# Changing a minibinder against a MarR family regulator

The target is a DNA-binding transcriptional regulator of the MarR family, from Gammaproteobacteria.

Target sequence: MSLPTDAVDPLLLQNQLCHSLYSATNALVRAYRPLLEPLDLTYPQYLVMLALWEADGVAIKQLVSKTRLDSGTLTPILKRLEQKELIERRKGETDERQWLMCLTAVGRDLRQQAEDIPHRLWCMADMELEQARALKSAAEELYRQIRAREEQPKTT

Starting binder, 69 residues: FDSADDLYNFYLNAEYDIYVEAGAEVPDDEDGYDEPDPALVALGYRNYSEFHNAMKAAYEVMLDEFLAQ

A model of the two together, with the target as the first chain:
């Protein structure tokens, strides 16, 4: 997606907002890699762990919603985290058909090792706190706007 | 099912159950989702991508039937 202007060729790569976001995202994921290696986590695995550290014992649908990972992507990630003994699935006490993804003791304790990762990443980006907050807000607004249009009902 | 949300939750858990019980190997990344997996082949699916798409398609049929009630 390029920025619309009357005086600028919209097909020049330098005008592509989407290219800037794509490049920044890829750079951030690469920067996470050495920070996550000591925890033995990939970036998507880390996102799932972040969601569970906020709220333990949640359904898979809640993890889809919180992480914004496609459900097809999420299933193998959850199996890998279970294989690593960081999470386990427990049956709901009130609804036997409901399964909850829960942290193990090891998975809960791993949070402590992750506490400095956001700060270390922020130092690598060399951003002031207000710049980082503004970028987050703009990215969230873009996400919401695009998602809202994708969810608009089609003409019947 | 009591709601479309209950159906979605059932589908996600069913897909997870089948994937785990089949003993499929977890790919290192999404590139591996298209590589053959013997455990999934035994169930009639070439790879993880085909398995997931089939499960999602079945869910979409069930959802259409639920919403038509």
């Amino acid at each position: 997606m390029s920025l619309p202007t009357d005086a600028v060729d919209p097909l020049l790569l330098q005008n592509q907002l989407c290219h800037s976001l794509y490049s920044a995202t890829n750079a951030l994921v690469r920067a996470y890699r050495p920070l996550l290696e000591p925890l033995d986590l990939t970036y998507p695995q880390y996102l799932v762990m972040l969601a569970l550290w906020e709220a333990d014992g949640v359904a898979i649908k809640q993890l889809v919603s919180k992480t914004r990972l496609d459900s097809g992507t999420l299933t193998p990630i959850l199996k890998r985290l279970e294989q690593k003994e960081l999470i386990e699935r427990r049956k709901g006490e009130t609804d036997e058909r409901q399964w909850l993804m829960c942290l193990t003791a090891v998975g809960r304790d791993l949070r402590q090792q992750a506490e400095d990762i956001p700060h270390r990443l922020w130092c690598m980006a060399d951003m002031e706190l207000e710049q980082a907050r503004a970028l987050k807000s703009a990215a969230e607004e873009l996400y919401r706007q695009i998602r809202a249009r994708e969810e608009q009902p089609k003409t019947t | 099912f009591d709601s479309a949300d209950d159906l979605y939750n059932f589908y996600l858990n069913a897909e997870y159950d089948i994937y785990v019980e089949a003993g499929a190997e977890v790919p290192d990344d999404e590139d591996g989702y298209d590589e053959p997996d013997p455990a999934l082949v035994a169930l009639g699916y070439r790879n993880y991508s085909e398995f997931h798409n089939a499960m999602k398609a079945a869910y979409e049929v069930m959802l259409d039937e639920f919403l038509a009630q």

The site is mostly helical. It includes target I60 and K61, much of the stretch from S71 to Q83, and the strand residues R89 and W99.

Every structure and binding outcome here comes from computation rather than experiment. Each candidate is made from the best design so far, called the baseline, and compared with it. Changes carry forward only when a candidate becomes the baseline. Residues belong to the binder unless marked as the target's.

## L to W at position 12, V to E at position 26

Problem: If you try both changes, what outcome for binding do you anticipate?

Solution: A predicted decline. L12, in helix 1, rests against target I60 and K61. The candidate takes a different pose, with W12 beside target L78, K79, R89 and M101. Loop residue E26 forms a salt bridge with target R80 but lacks valine's contact with target P76 and K79. Tryptophan's bulk may force the move, though neither change is isolated.

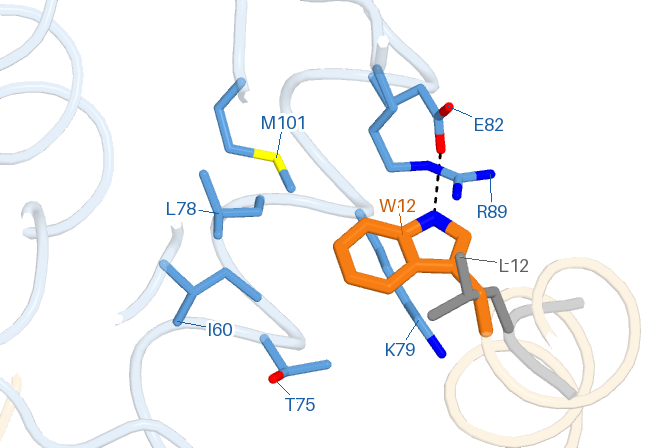
L to W at position 12 near target I60, L78 and M101, with the old binder laid onto the new pose (old side chain gray, new orange, target blue). Dashes in these pictures mark polar contacts in a single prediction; the discussion ignores those that don't recur across predictions.

## Y to G at position 33, Y to D at position 48

Problem: In which direction do these changes shift affinity?

Solution: Downward; predicted affinity drops sharply. In the baseline, Y33 (helix 2) and Y48 (helix 4) lie against target P76, and Y48 hydrogen-bonds to the backbone of target G72. The candidate has no reliable pose. Aromatic rings stack well against proline, so removing both plausibly strips away an anchor.

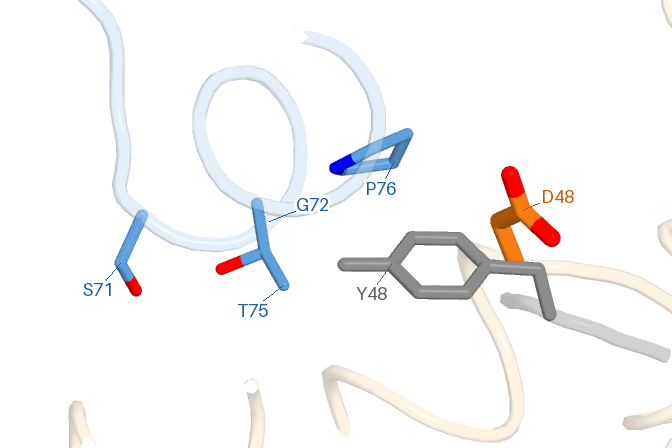
Y to D at position 48, with target G72 and P76.

## D to Q at position 5, E to D at position 15

Problem: If this candidate is made, does it lose grip on the target?

Solution: Yes, its modelled grip loosens. In helix 1, D5 forms a salt bridge with target K61, which neutral Q5 only grazes. D15 gains a bridge to target K79, but the pose shifts, and Y8, N9 and L12 stop resting against target K61. The new charge pair apparently cannot repay those losses.

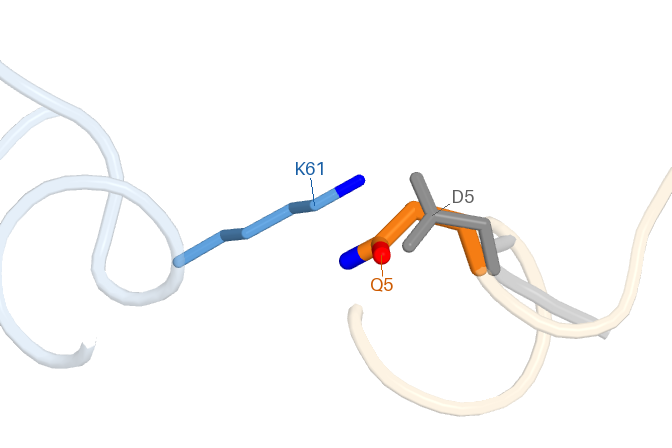
D to Q at position 5 beside target K61, with the old binder laid onto the new pose.

## Y to F at position 33, N to D at position 53

Problem: Does the binder bind better with these changes?

Solution: Yes, it is predicted to bind better, and this becomes the baseline. F33 keeps tyrosine's contact with target P76 and adds target T73. Losing the hydroxyl may let the ring settle more snugly. Position 53, in helix 4, has no lasting target contact before or after, but could contribute indirectly.

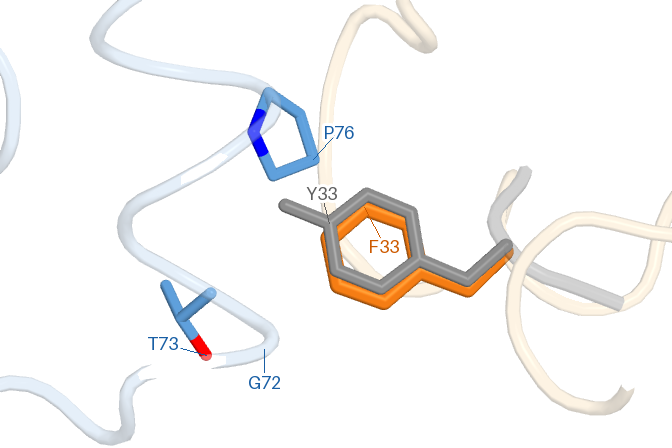
Y to F at position 33, with target G72, T73 and P76.

## G to A at position 32

Problem: What do you anticipate for binding if you try this change?

Solution: A large predicted decline. G32, in helix 2, makes no consistent contact with the target, yet the alanine candidate finds no dependable pose. The contacts do not explain this result.

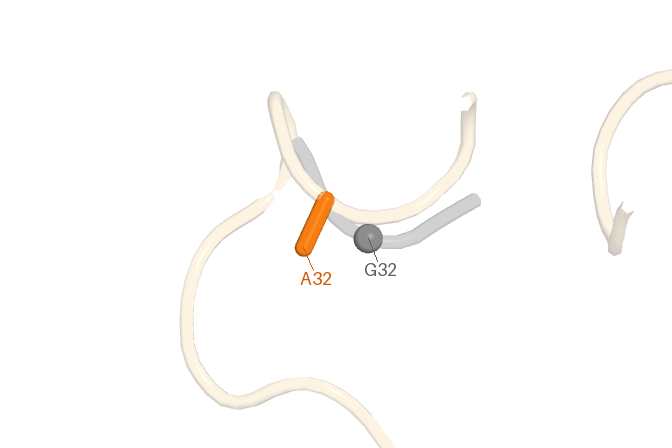
G to A at position 32, with no target residue close enough to draw.

## E to S at position 15, Y to D at position 16

Problem: Which way do these changes shift affinity?

Solution: Downward; computed affinity falls steeply. Y16, in helix 1, nestles among target I60, L78, K79 and R89 and hydrogen-bonds to target E82. In a different pose, S15 hydrogen-bonds to target K79, while D16 pairs with target K79 and R89 but approaches negatively charged target E82. Lost ring packing and charge repulsion probably outweigh the new bonds.

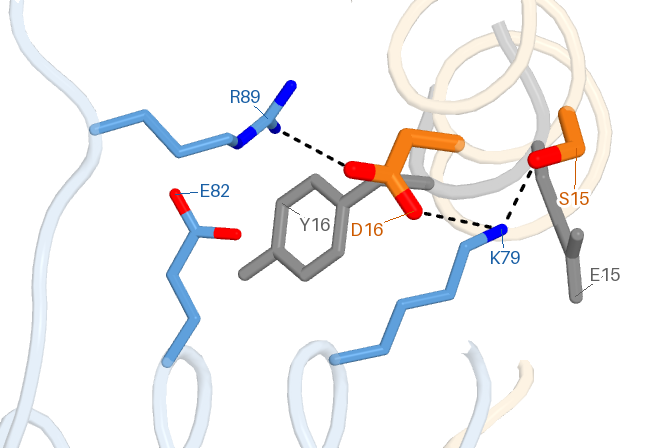
Y to D at position 16 and E to S at position 15 near target K79, E82 and R89, with the old binder laid onto the new pose.

## N to W at position 9

Problem: Does this candidate lose grip on the target?

Solution: Yes, its predicted grip loosens greatly. N9, in helix 1, sits against target K61, and with tryptophan there the binder cannot be placed with confidence. The large ring may not fit where this helix meets the target.

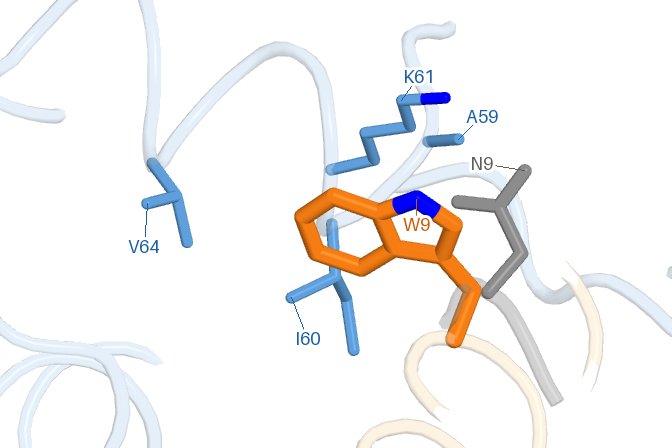
N to W at position 9, with target I60, K61 and V64.

## P to D at position 27

Problem: Is binding better with this change?

Solution: Yes, modelled binding is better, and this becomes the baseline. P27 only brushes target R80, whereas D27 forms a salt bridge with it. In the same loop, E25 gains bonds to target R80 and Q83, while V26 loses contact with target P76 and K79. Replacing rigid proline may free the loop to bring both acids to the arginine.

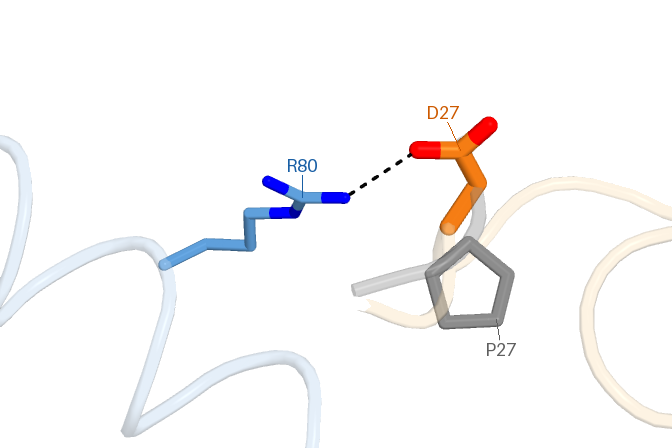
P to D at position 27, with target R80.

## D to Y at position 17, Y to W at position 19

Problem: What outcome do you anticipate from this pair?

Solution: A steep decline in computed binding. Along helix 1, D17 pairs with target R89, and Y19 lies across target T75, P76 and K79. The candidate yields no trustworthy pose. The lost charge, crowding by larger side chains, or both could be responsible.

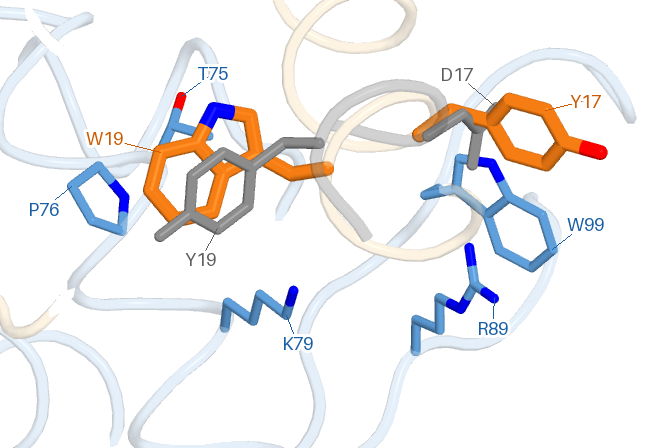
Y to W at position 19 and D to Y at position 17, with target T75, P76, K79 and R89.

## E to D at position 25, E to Y at position 35

Problem: In which direction does affinity move?

Solution: Downward; predicted affinity drops a long way. E25 bonds to target R80 and Q83, while E35, also in a loop, has no regular target partner. No reliable pose emerges. The shorter aspartate may fall short of target R80, but this pair alone cannot separate the two changes.

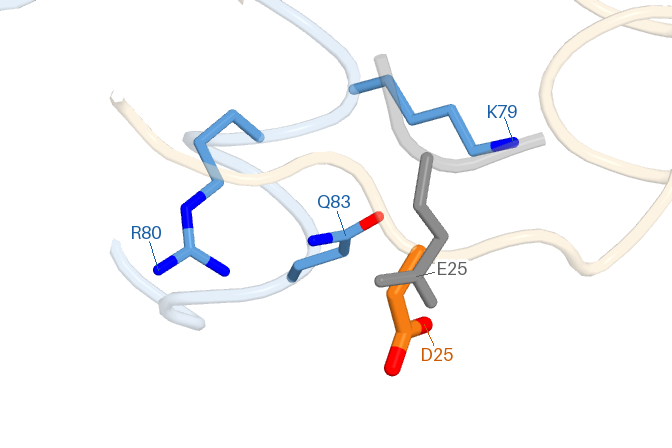
E to D at position 25, with target K79, R80 and Q83.

## D to I at position 17, F to W at position 33

Problem: Do these changes cost the binder grip?

Solution: No, its modelled grip stays about the same, and the baseline stands. I17 trades the salt bridge with target R89 for packing against target R89 and W99. W33 touches target G72 and T73, where F33 touches target T73 and P76. Gains and losses seem to balance.

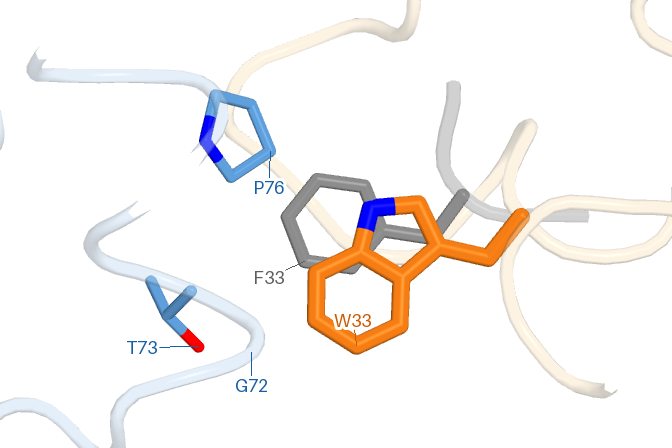
F to W at position 33, with target G72, T73 and P76.

## D to E at position 17, Y to D at position 19

Problem: Does this candidate bind better?

Solution: No, it is predicted to bind far worse. E17 preserves the salt bridge with target R89, but D19 keeps none of tyrosine's contacts with target T75, P76 and K79, and the pose shifts. The missing ring is the likelier cause, though it is not tested alone.

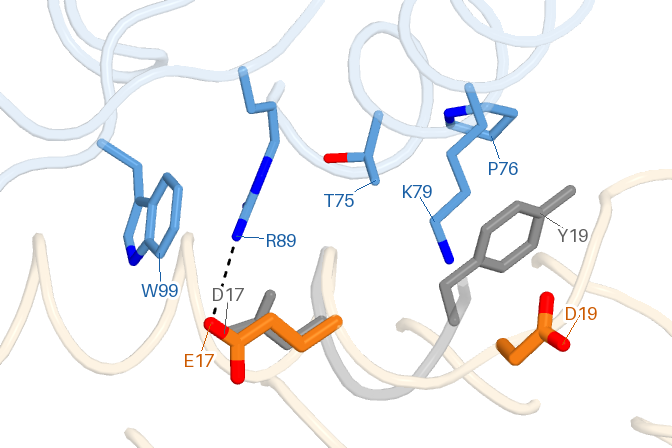
Y to D at position 19 and D to E at position 17, with target T75, P76, K79 and R89.

## E to D at position 25

Problem: What do you anticipate from this change by itself?

Solution: A large predicted decline. D25 merely touches target Q83, losing glutamate's bonds to target R80 and Q83, and D27 loses its bridge to target R80 too. The charge is the same, so reach probably matters. This change could also account for the earlier result alongside Y35.

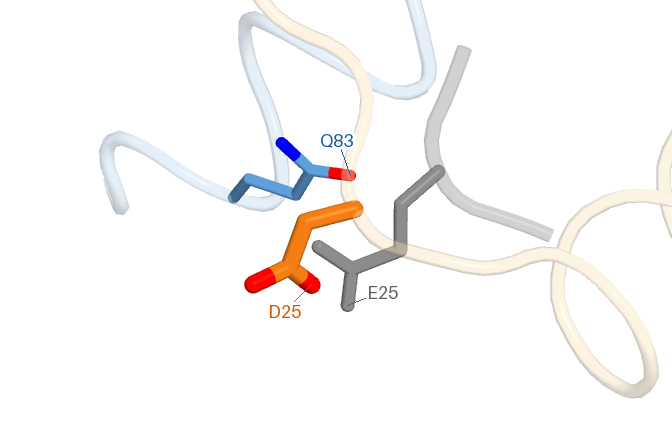
E to D at position 25 beside target Q83, with the old binder laid onto the new pose.

## N to M at position 9

Problem: Which way does this change move affinity?

Solution: Downward; expected affinity drops. M9 stays against target K61 and adds target Q98. Elsewhere, D2 loses a salt bridge with target R97, and N13 and E25 lose hydrogen bonds to target R89 and R80, respectively. As with tryptophan, a larger, less polar side chain may disturb how helix 1 sits.

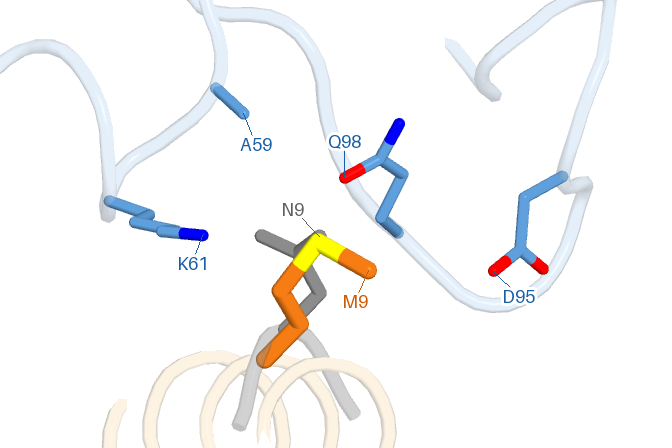
N to M at position 9, with target K61 and Q98.

## Y to E at position 8, D to P at position 27

Problem: Does the binder lose grip with these changes?

Solution: Yes, its computed grip loosens. E8, in helix 1, keeps tyrosine's contact with target K61 and adds a salt bridge. With proline back, however, positions 25 and 27 both lose their bridges to target R80. Undoing the earlier loop gain probably hurts, and the effect of E8 alone is unknown.

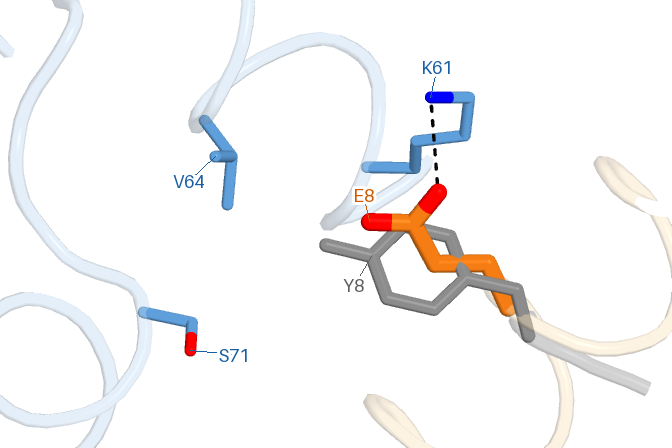
Y to E at position 8, with target K61, V64 and S71.

## L to A at position 12, G to A at position 32

Problem: Does the binder bind better with both alanines?

Solution: Yes, predicted binding is better, and this becomes the baseline. A12 keeps leucine's contact with target I60 but not target K61. Y8 gains contact with target V64 and hydrogen bonds to target S71, although D5 loses its bridge to target K61. A smaller residue 12 may let helix 1 reseat. A32 has no lasting target contact, and the contacts do not explain why it is tolerated here after faring so badly alone on an earlier baseline.

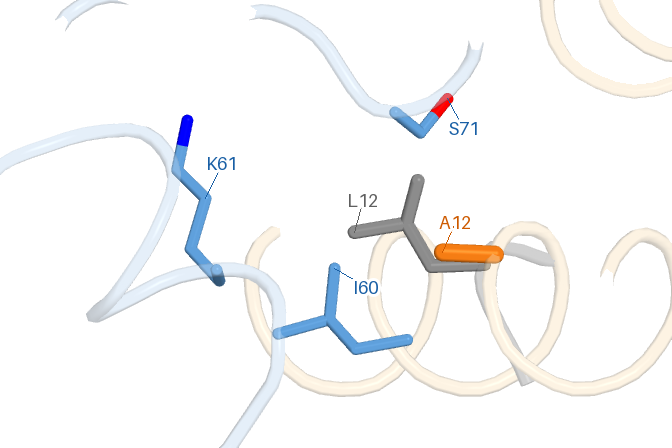
L to A at position 12, with target I60, K61 and S71.

## The resulting design

The overall best design carries A12, D27, A32, F33 and D53. It is predicted to bind far better than the start, with a confidently modelled interface.

Final sequence: FDSADDLYNFYANAEYDIYVEAGAEVDDDEDAFDEPDPALVALGYRNYSEFHDAMKAAYEVMLDEFLAQ

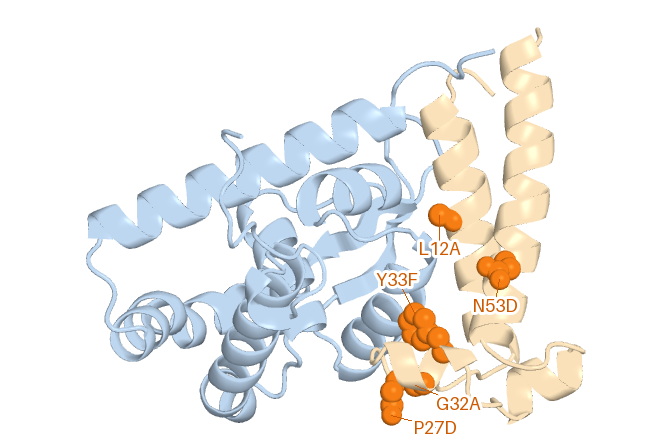
The whole final complex, target pale blue and binder pale orange, with side chains that differ from the start as orange spheres.

## What this target wants

The predictions favor aromatic rings along the target helix around P76: Y16 near target L78 and E82, and Y19, F33 and Y48 around the proline itself. Every candidate that puts aspartate in place of one of these rings fares far worse, though always with a second change.

They also favor loop acids facing target R80, with the longer glutamate at 25 and aspartate at 27. Position 17 appears to accept either aspartate or isoleucine beside target R89.

Near target I60 and K61, the predictions favor tyrosine at 8, asparagine at 9 and, tentatively, a small residue at 12. They argue against bulk at 9 and 12, shortening E25, and giving up ring packing for a new salt bridge.